A phenylalanine on a surface loop is the most distinctive residue of this site, and the starting antibody Fv surrounds it with side chains from both the heavy and light chains. The target is an Activator of Hsp90 ATPase 1 family protein from Cellulomonas, possibly just one domain of it.

Target sequence: MGRYVGTVGRPLDEVRWAIDAVAPQQGWTLGFGSTREVAVLTKGMTLWSWGATLHVHLQDLGGITRLTCDTREELPALTDWGRGKRAAQRLVEALGGTFA

Starting Fv: VH: QVQLKESGPDLVQPSQTLSLTCTVSGFSLTRYSVHWVRQPPGKGLEWVGTLFDLGFTFYNSALKSRLSISRDTSKNQVFLKLSSLETEDTAMYYCTRDNPSKYGTVIMDYWGQGTSVTVSS VL: DIQMTQTTSSLSASLGDRVTFSCRASQDISKKLNWYQQKPDGTVKLLIFYASNLQSGVPSRFSGSGSGTDYSLTIANLEQEDFATYFCQQSLGSQLTFGSGTKLEIK

All structures and binding effects here come from computation, and none is measured. Numbering runs sequentially along each chain, with no antibody scheme.

That phenylalanine is target F32. It sits among heavy H35, W47, T50, F52, F58 and V106, plus light L96. Heavy CDR-H2 also reaches across the strand carrying target T53, H55 and H57 to target R72. Each mutant is compared with the working design, meaning the best one so far.

The first mutant combines heavy F52Y, L54Y and S101Q. Heavy F52 rests against target F32 and H55, heavy L54 against target T53, H55, T71 and R72, and heavy S101 grazes target T42. From the prediction, it seems this variant binds far less strongly than the working design. It has no reliable pose. All three side chains grow, so crowding is plausible, but I can't pin it on any one.

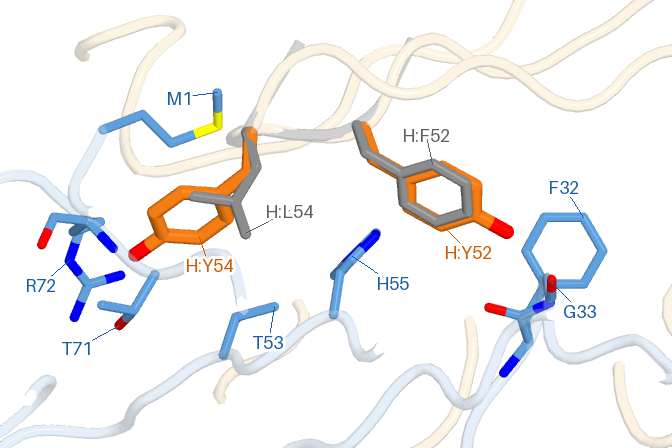
Heavy L54Y and F52Y laid onto the earlier pose near target F32, H55 and R72, with old side chains gray, new ones orange and target residues blue. Only one of the repeated predictions is pictured each time, with dashes for its possible hydrogen bonds; the text counts only contacts that most of the models share.

Next come heavy R31F, heavy G104S and light S94P. Heavy R31 lies against target R72 despite their like charges, heavy G104 skims target T29 through F32 and T42, and light S94 brushes target F32. The prediction places this mutant below the working design. Heavy F31 still meets target R72, heavy S104 holds no steady contact, and light P94 only grazes the F32 loop. Heavy T105 picks up target T29 and G31, while heavy F58 loses target T35. Any benefit from removing the charge repulsion appears to be outweighed.

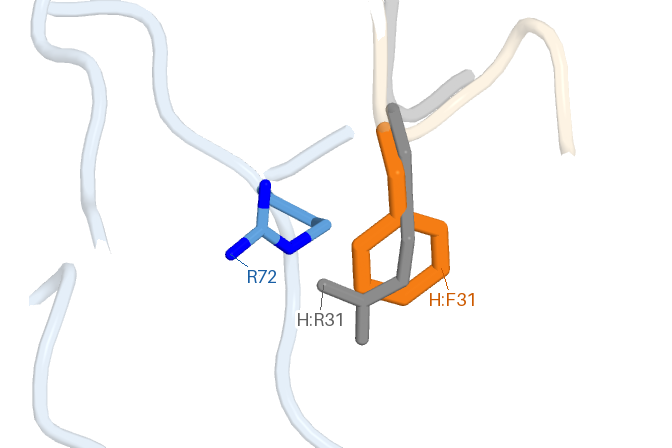
Heavy R31F beside target R72.

Light G93S changes a CDR-L3 glycine that hardly reaches target F32. Predicted binding is far worse than the working design's, and no dependable pose emerges. So faint a contact doesn't explain that. Perhaps the loop needs a backbone conformation that glycine adopts more easily.

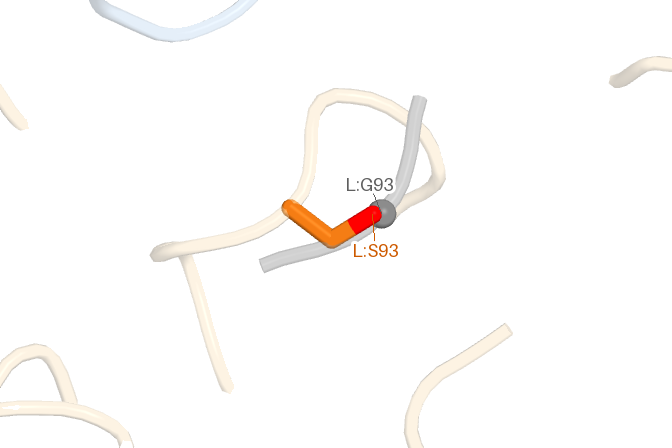
Light G93S, with no target residue close enough to draw.

Now take heavy F56H, F58P and K102R. Heavy F56 covers target M1, H55, H57 and D70, heavy F58 covers target F32, G33 and T35, and heavy K102 is at the fringe near target T29 and G44. The modelled result is likely a much poorer binder, with no convincing placement on the target. I suspect the loss of the two phenyl rings, and proline may also distort the backbone, though the effects aren't separated.

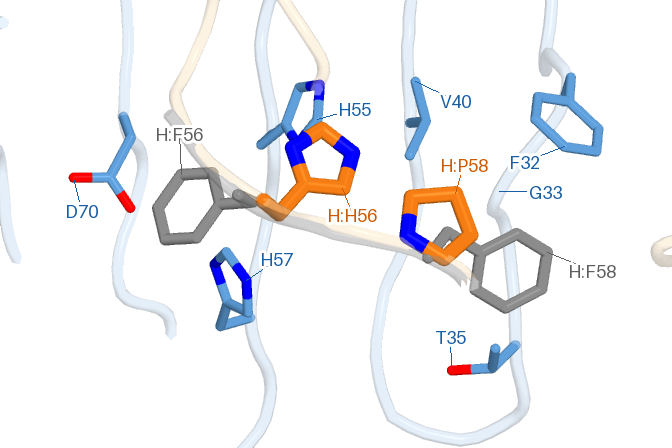
Heavy F56H and F58P laid onto the earlier pose near target F32, T35, H55 and H57.

Heavy L54D replaces the leucine lying across target T53, H55, T71 and R72. Its predicted affinity comes out far behind the working design's, and the complex can't be placed with confidence. An acid near an arginine may look attractive, but aspartate gives up the leucine's nonpolar surface, is costly to shield from water, and could be repelled by nearby target D70.

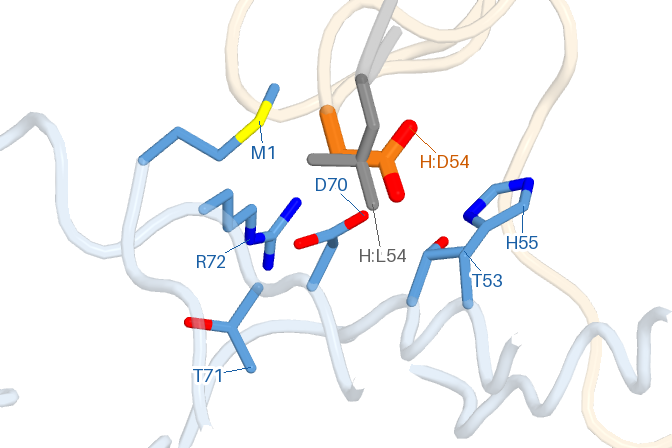
Heavy L54D among target T53, H55, D70 and R72.

Light S94Y puts a large aromatic where serine just brushes target F32. My read of the prediction is a probable gain in affinity, so this becomes the working design. The tyrosine lies along target L30, G31 and S34, and its backbone hydrogen-bonds to that of target G33. Backbone hydrogen bonds also appear from light G93 to target F32, heavy K102 to target M45, and heavy G104 to target T42. Filling the space beside the F32 loop may help seat both CDR3 loops.

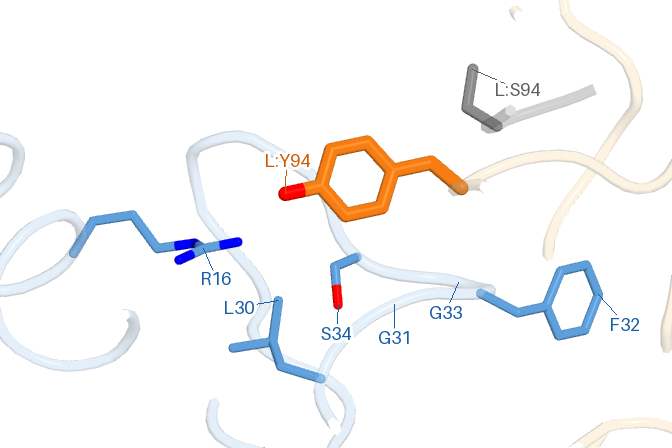
Light S94Y alongside target L30, G31, F32, G33 and S34.

On that background come heavy L54K, F58Q and S101H. Heavy L54 now touches target M1, H55, D70, T71 and R72, and heavy F58 still covers the F32 loop. Heavy S101 sits against target G51 and A52, with a backbone hydrogen bond to target M45. This variant seems, by prediction, to bind far more weakly, and its pose is unresolved. Two hydrophobic contacts turn polar while a small residue gets bulky, and any of these could be responsible.

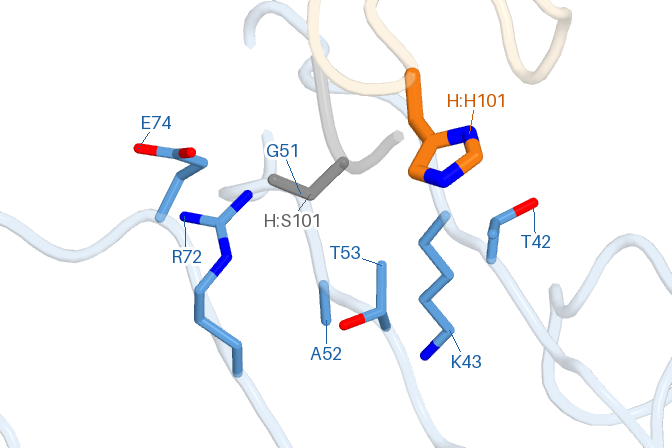
Heavy S101H laid onto the earlier pose near target G51, A52 and R72.

Heavy G104N adds a side chain to the glycine whose backbone hydrogen-bonds to target T42. The calculation puts it far below the working design. The asparagine does hydrogen-bond to target T29 and T42 and nestles against T42, K43 and G44. However, heavy S101 loses its hold on target M45 and G51, and heavy L54 leaves target D70. In this background, the local gains apparently come at the neighbors' expense.

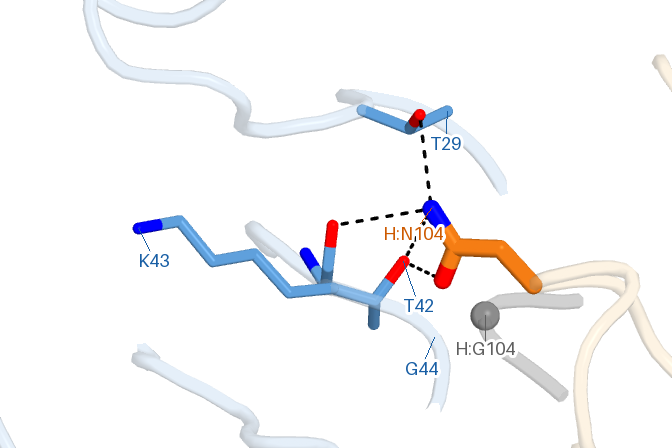
Heavy G104N beside target T29, T42, K43 and G44.

Another mutant joins heavy F56L, heavy S101A and light Y94K. Heavy F56 rests on target H55, H57 and D70, heavy S101 engages target M45, G51 and A52, and light Y94 lines the F32 loop. Computed binding is much worse than the working design's. The Fv shifts, leaving heavy L56 on target L47, heavy A101 skimming target K43 through M45, and light K94 loosely near target W50 and E74. Light G93 loses its bond to target F32. Giving up two aromatic contacts may be what lets the pose slip.

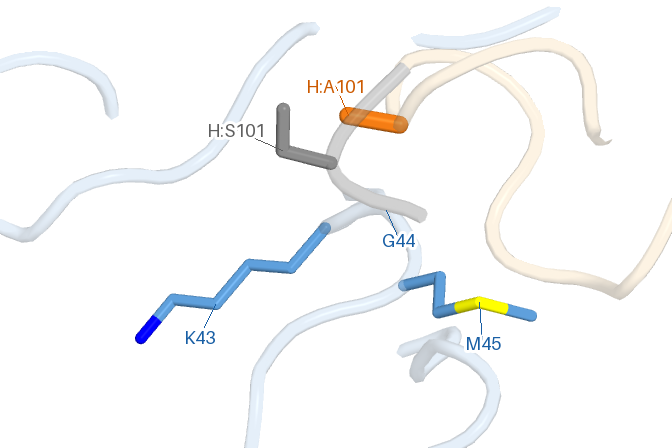
Heavy S101A near target K43, G44 and M45, with the old binder laid onto the new pose.

Heavy F52V, heavy F58S and light Y94W all change residues around the F32 loop. Heavy F52 contacts target F32, G33 and H55, heavy F58 contacts target F32, G33 and T35, and light Y94 contacts target L30, G31, G33 and S34. The prediction is a far poorer binder, without a trustworthy pose. Shrinking both phenylalanines probably opens the pocket around target F32, so this says little about the tryptophan itself.

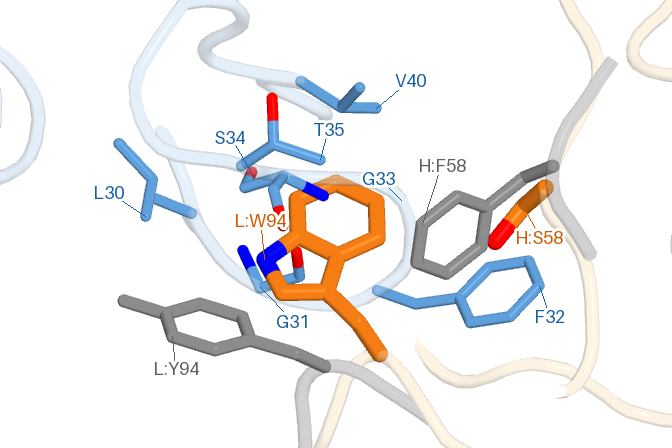
Light Y94W and heavy F58S laid onto the earlier pose around target L30 through T35.

Heavy F52T changes only the ring that spans target F32, G33 and H55. Its modelled affinity falls far behind, and no clear binding mode remains. Threonine is likely too short and polar to bridge the loop and the strand. The earlier tyrosine and valine fit a preference for phenylalanine here, though both came with other substitutions.

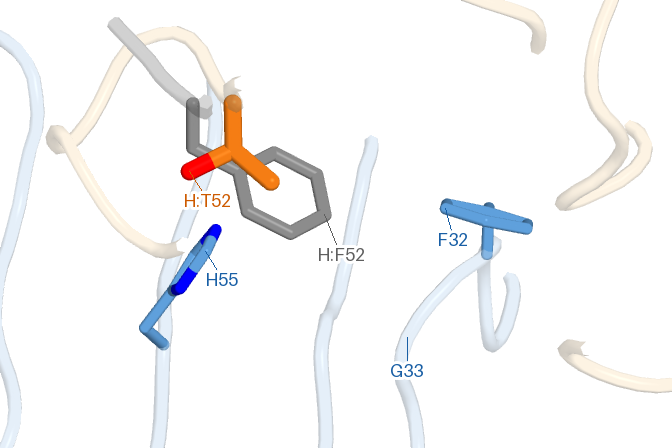
Heavy F52T facing target F32, G33 and H55.

Light Y94T swaps out the ring lying along target L30, G31 and S34. I read the prediction as a probable loss in affinity. Threonine only grazes target F32 and S34, the pose moves, and heavy S101 loses target M45, G51 and A52. With this CDR-H3 sequence, the tyrosine seems to steady contacts well beyond its own.

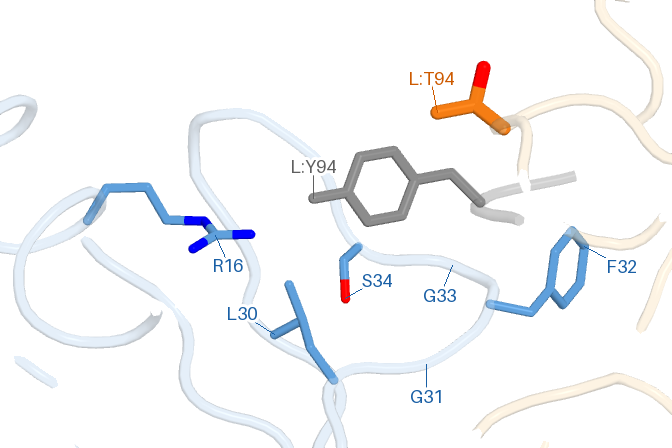
Light Y94T beside target L30 through S34.

Then there are heavy T50I, P100S and Y103H. Heavy T50 touches target F32, while heavy P100 is only marginally in reach of target T42 and T53, as is heavy Y103 of target G44. The computed binding seems weaker than the working design's. Heavy I50 keeps target F32, heavy S100 and H103 stay peripheral, and heavy F56 gains target M1. Heavy S101 again loses target M45, G51 and A52. Removing the adjacent proline may loosen CDR-H3, but that substitution isn't isolated.

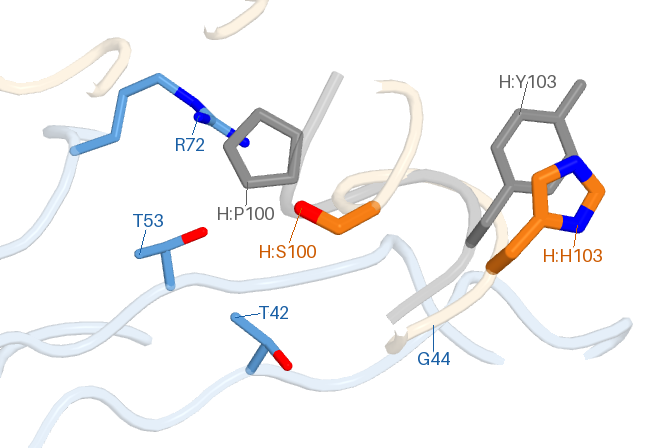
Heavy P100S and Y103H near target T42, G44, T53 and R72.

Heavy D53T replaces the aspartate that forms a salt bridge with target R72. The model ranks it far below the working design and finds no secure pose. A neutral threonine can't replace the charge pairing, which probably also offsets the repulsion between heavy R31 and target R72.

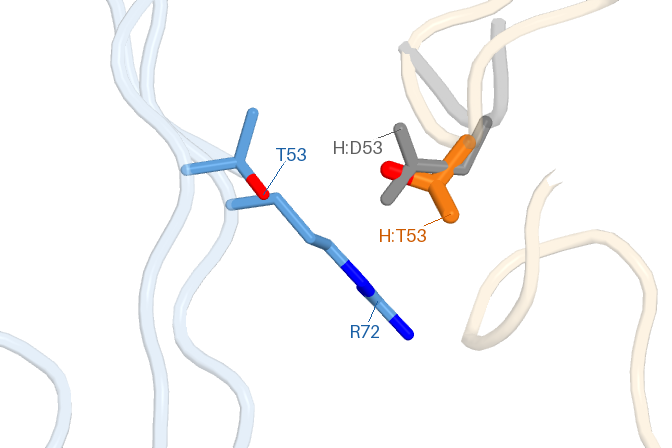
Heavy D53T next to target T53 and R72.

Consider heavy N99D, heavy G104N and light Y94S together. Heavy N99 has no lasting target contact, heavy G104 bonds through its backbone to target T42, and light Y94 lines the F32 loop. Predicted binding is better than the working design's, and all three substitutions are carried forward. Heavy D99 makes a salt bridge with target R72. Heavy N104 fits against target T29, T42 and K43, hydrogen-bonding to T42 and the G44 backbone. Heavy D53 and L54 gain contact with target T53. Meanwhile, the restored light S94 only brushes target F32, and heavy H35 and light G93 lose their contacts with it.

Since heavy G104N alone was predicted to hurt badly, context matters. The new salt bridge may hold CDR-H3 where the asparagine fits, or removing the tyrosine may let the Fv settle differently. This mutant can't distinguish the two.

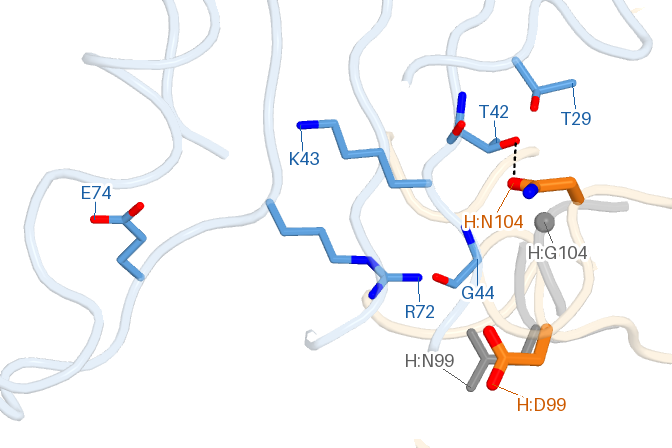
Heavy G104N and N99D near target T29, T42, K43, G44 and R72.

Heavy D53I changes a residue that now hydrogen-bonds to target T53 as well as pairing with target R72. By prediction it is likely a much poorer binder, with no credible pose. Isoleucine can make neither polar interaction, and heavy D99 apparently can't compensate. As with threonine, the missing carboxylate is the likely cause.

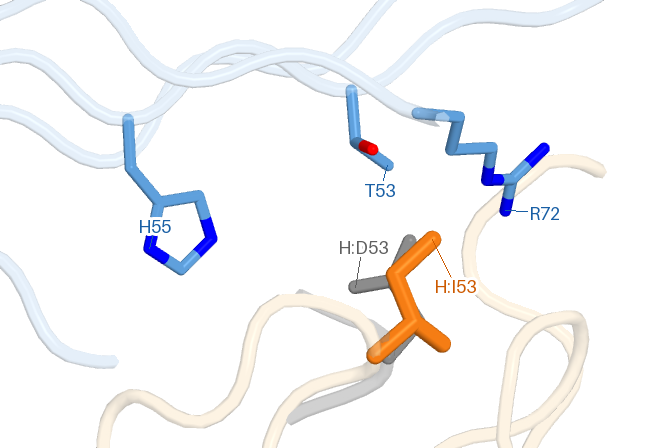
Heavy D53I laid onto the earlier pose near target T53, H55 and R72.

Heavy N104D turns the amide nestled among target T29, T42, K43 and G44 into an acid. Its predicted affinity comes out behind the working design's. Aspartate hydrogen-bonds to target T29 and keeps a backbone bond to T42, but loses K43 and G44. Heavy H35 regains target F32 and heavy P100 bonds to target T53, while heavy D53 and L54 lose T53. The likely problem is that aspartate lacks the amide NH2 that can donate a hydrogen bond to the target backbone.

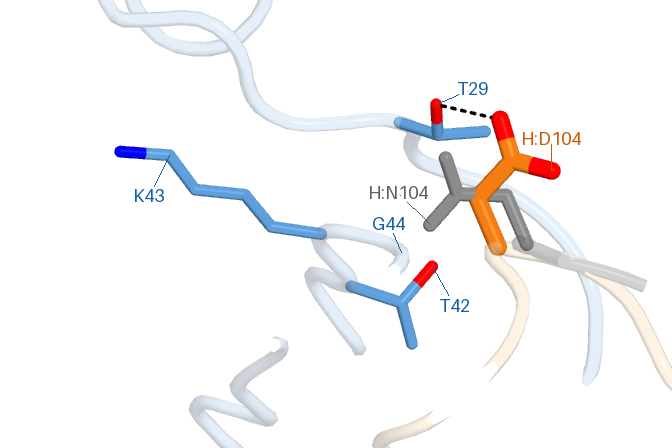
Heavy N104D among target T29, T42, K43 and G44.

The best design overall is therefore the one with heavy N99D and G104N, with light position 94 back at its original serine. It is predicted to bind far better than the starting Fv, with a confidently modelled interface.

Final Fv: VH: QVQLKESGPDLVQPSQTLSLTCTVSGFSLTRYSVHWVRQPPGKGLEWVGTLFDLGFTFYNSALKSRLSISRDTSKNQVFLKLSSLETEDTAMYYCTRDDPSKYNTVIMDYWGQGTSVTVSS VL: DIQMTQTTSSLSASLGDRVTFSCRASQDISKKLNWYQQKPDGTVKLLIFYASNLQSGVPSRFSGSGSGTDYSLTIANLEQEDFATYFCQQSLGSQLTFGSGTKLEIK

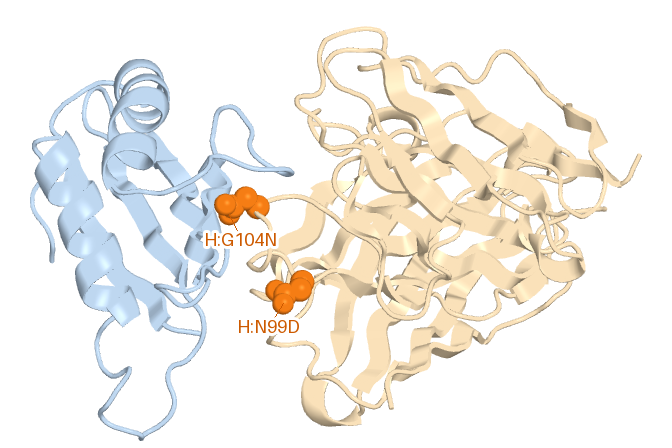
The final complex, with the target pale blue, the binder pale orange and side chains that differ from the start as orange spheres.

For this target, the predictions favor a largely hydrophobic pocket around F32, built from heavy W47, T50, F52, F58 and V106 and light L96. They also favor nonpolar cover over target H55 and its neighbors from heavy L54 and F56. Heavy F52 and L54 have support from single substitutions, whereas heavy F56 and F58 were only changed in combinations.

At target R72, they favor acidic partners, most clearly heavy D53, joined in the best design by heavy D99. Along target T42 through M45, they favor backbone hydrogen bonds from heavy S101 and K102, plus a neutral amide at heavy 104, which succeeds only alongside heavy D99 and light S94. Tyrosine at light 94 helps with the original CDR-H3 but is absent from the best design.

The changes to avoid, going by these predictions, are shrinking heavy F52, putting a charge at heavy 54, neutralizing heavy D53, making heavy 104 acidic, and adding a side chain to light G93.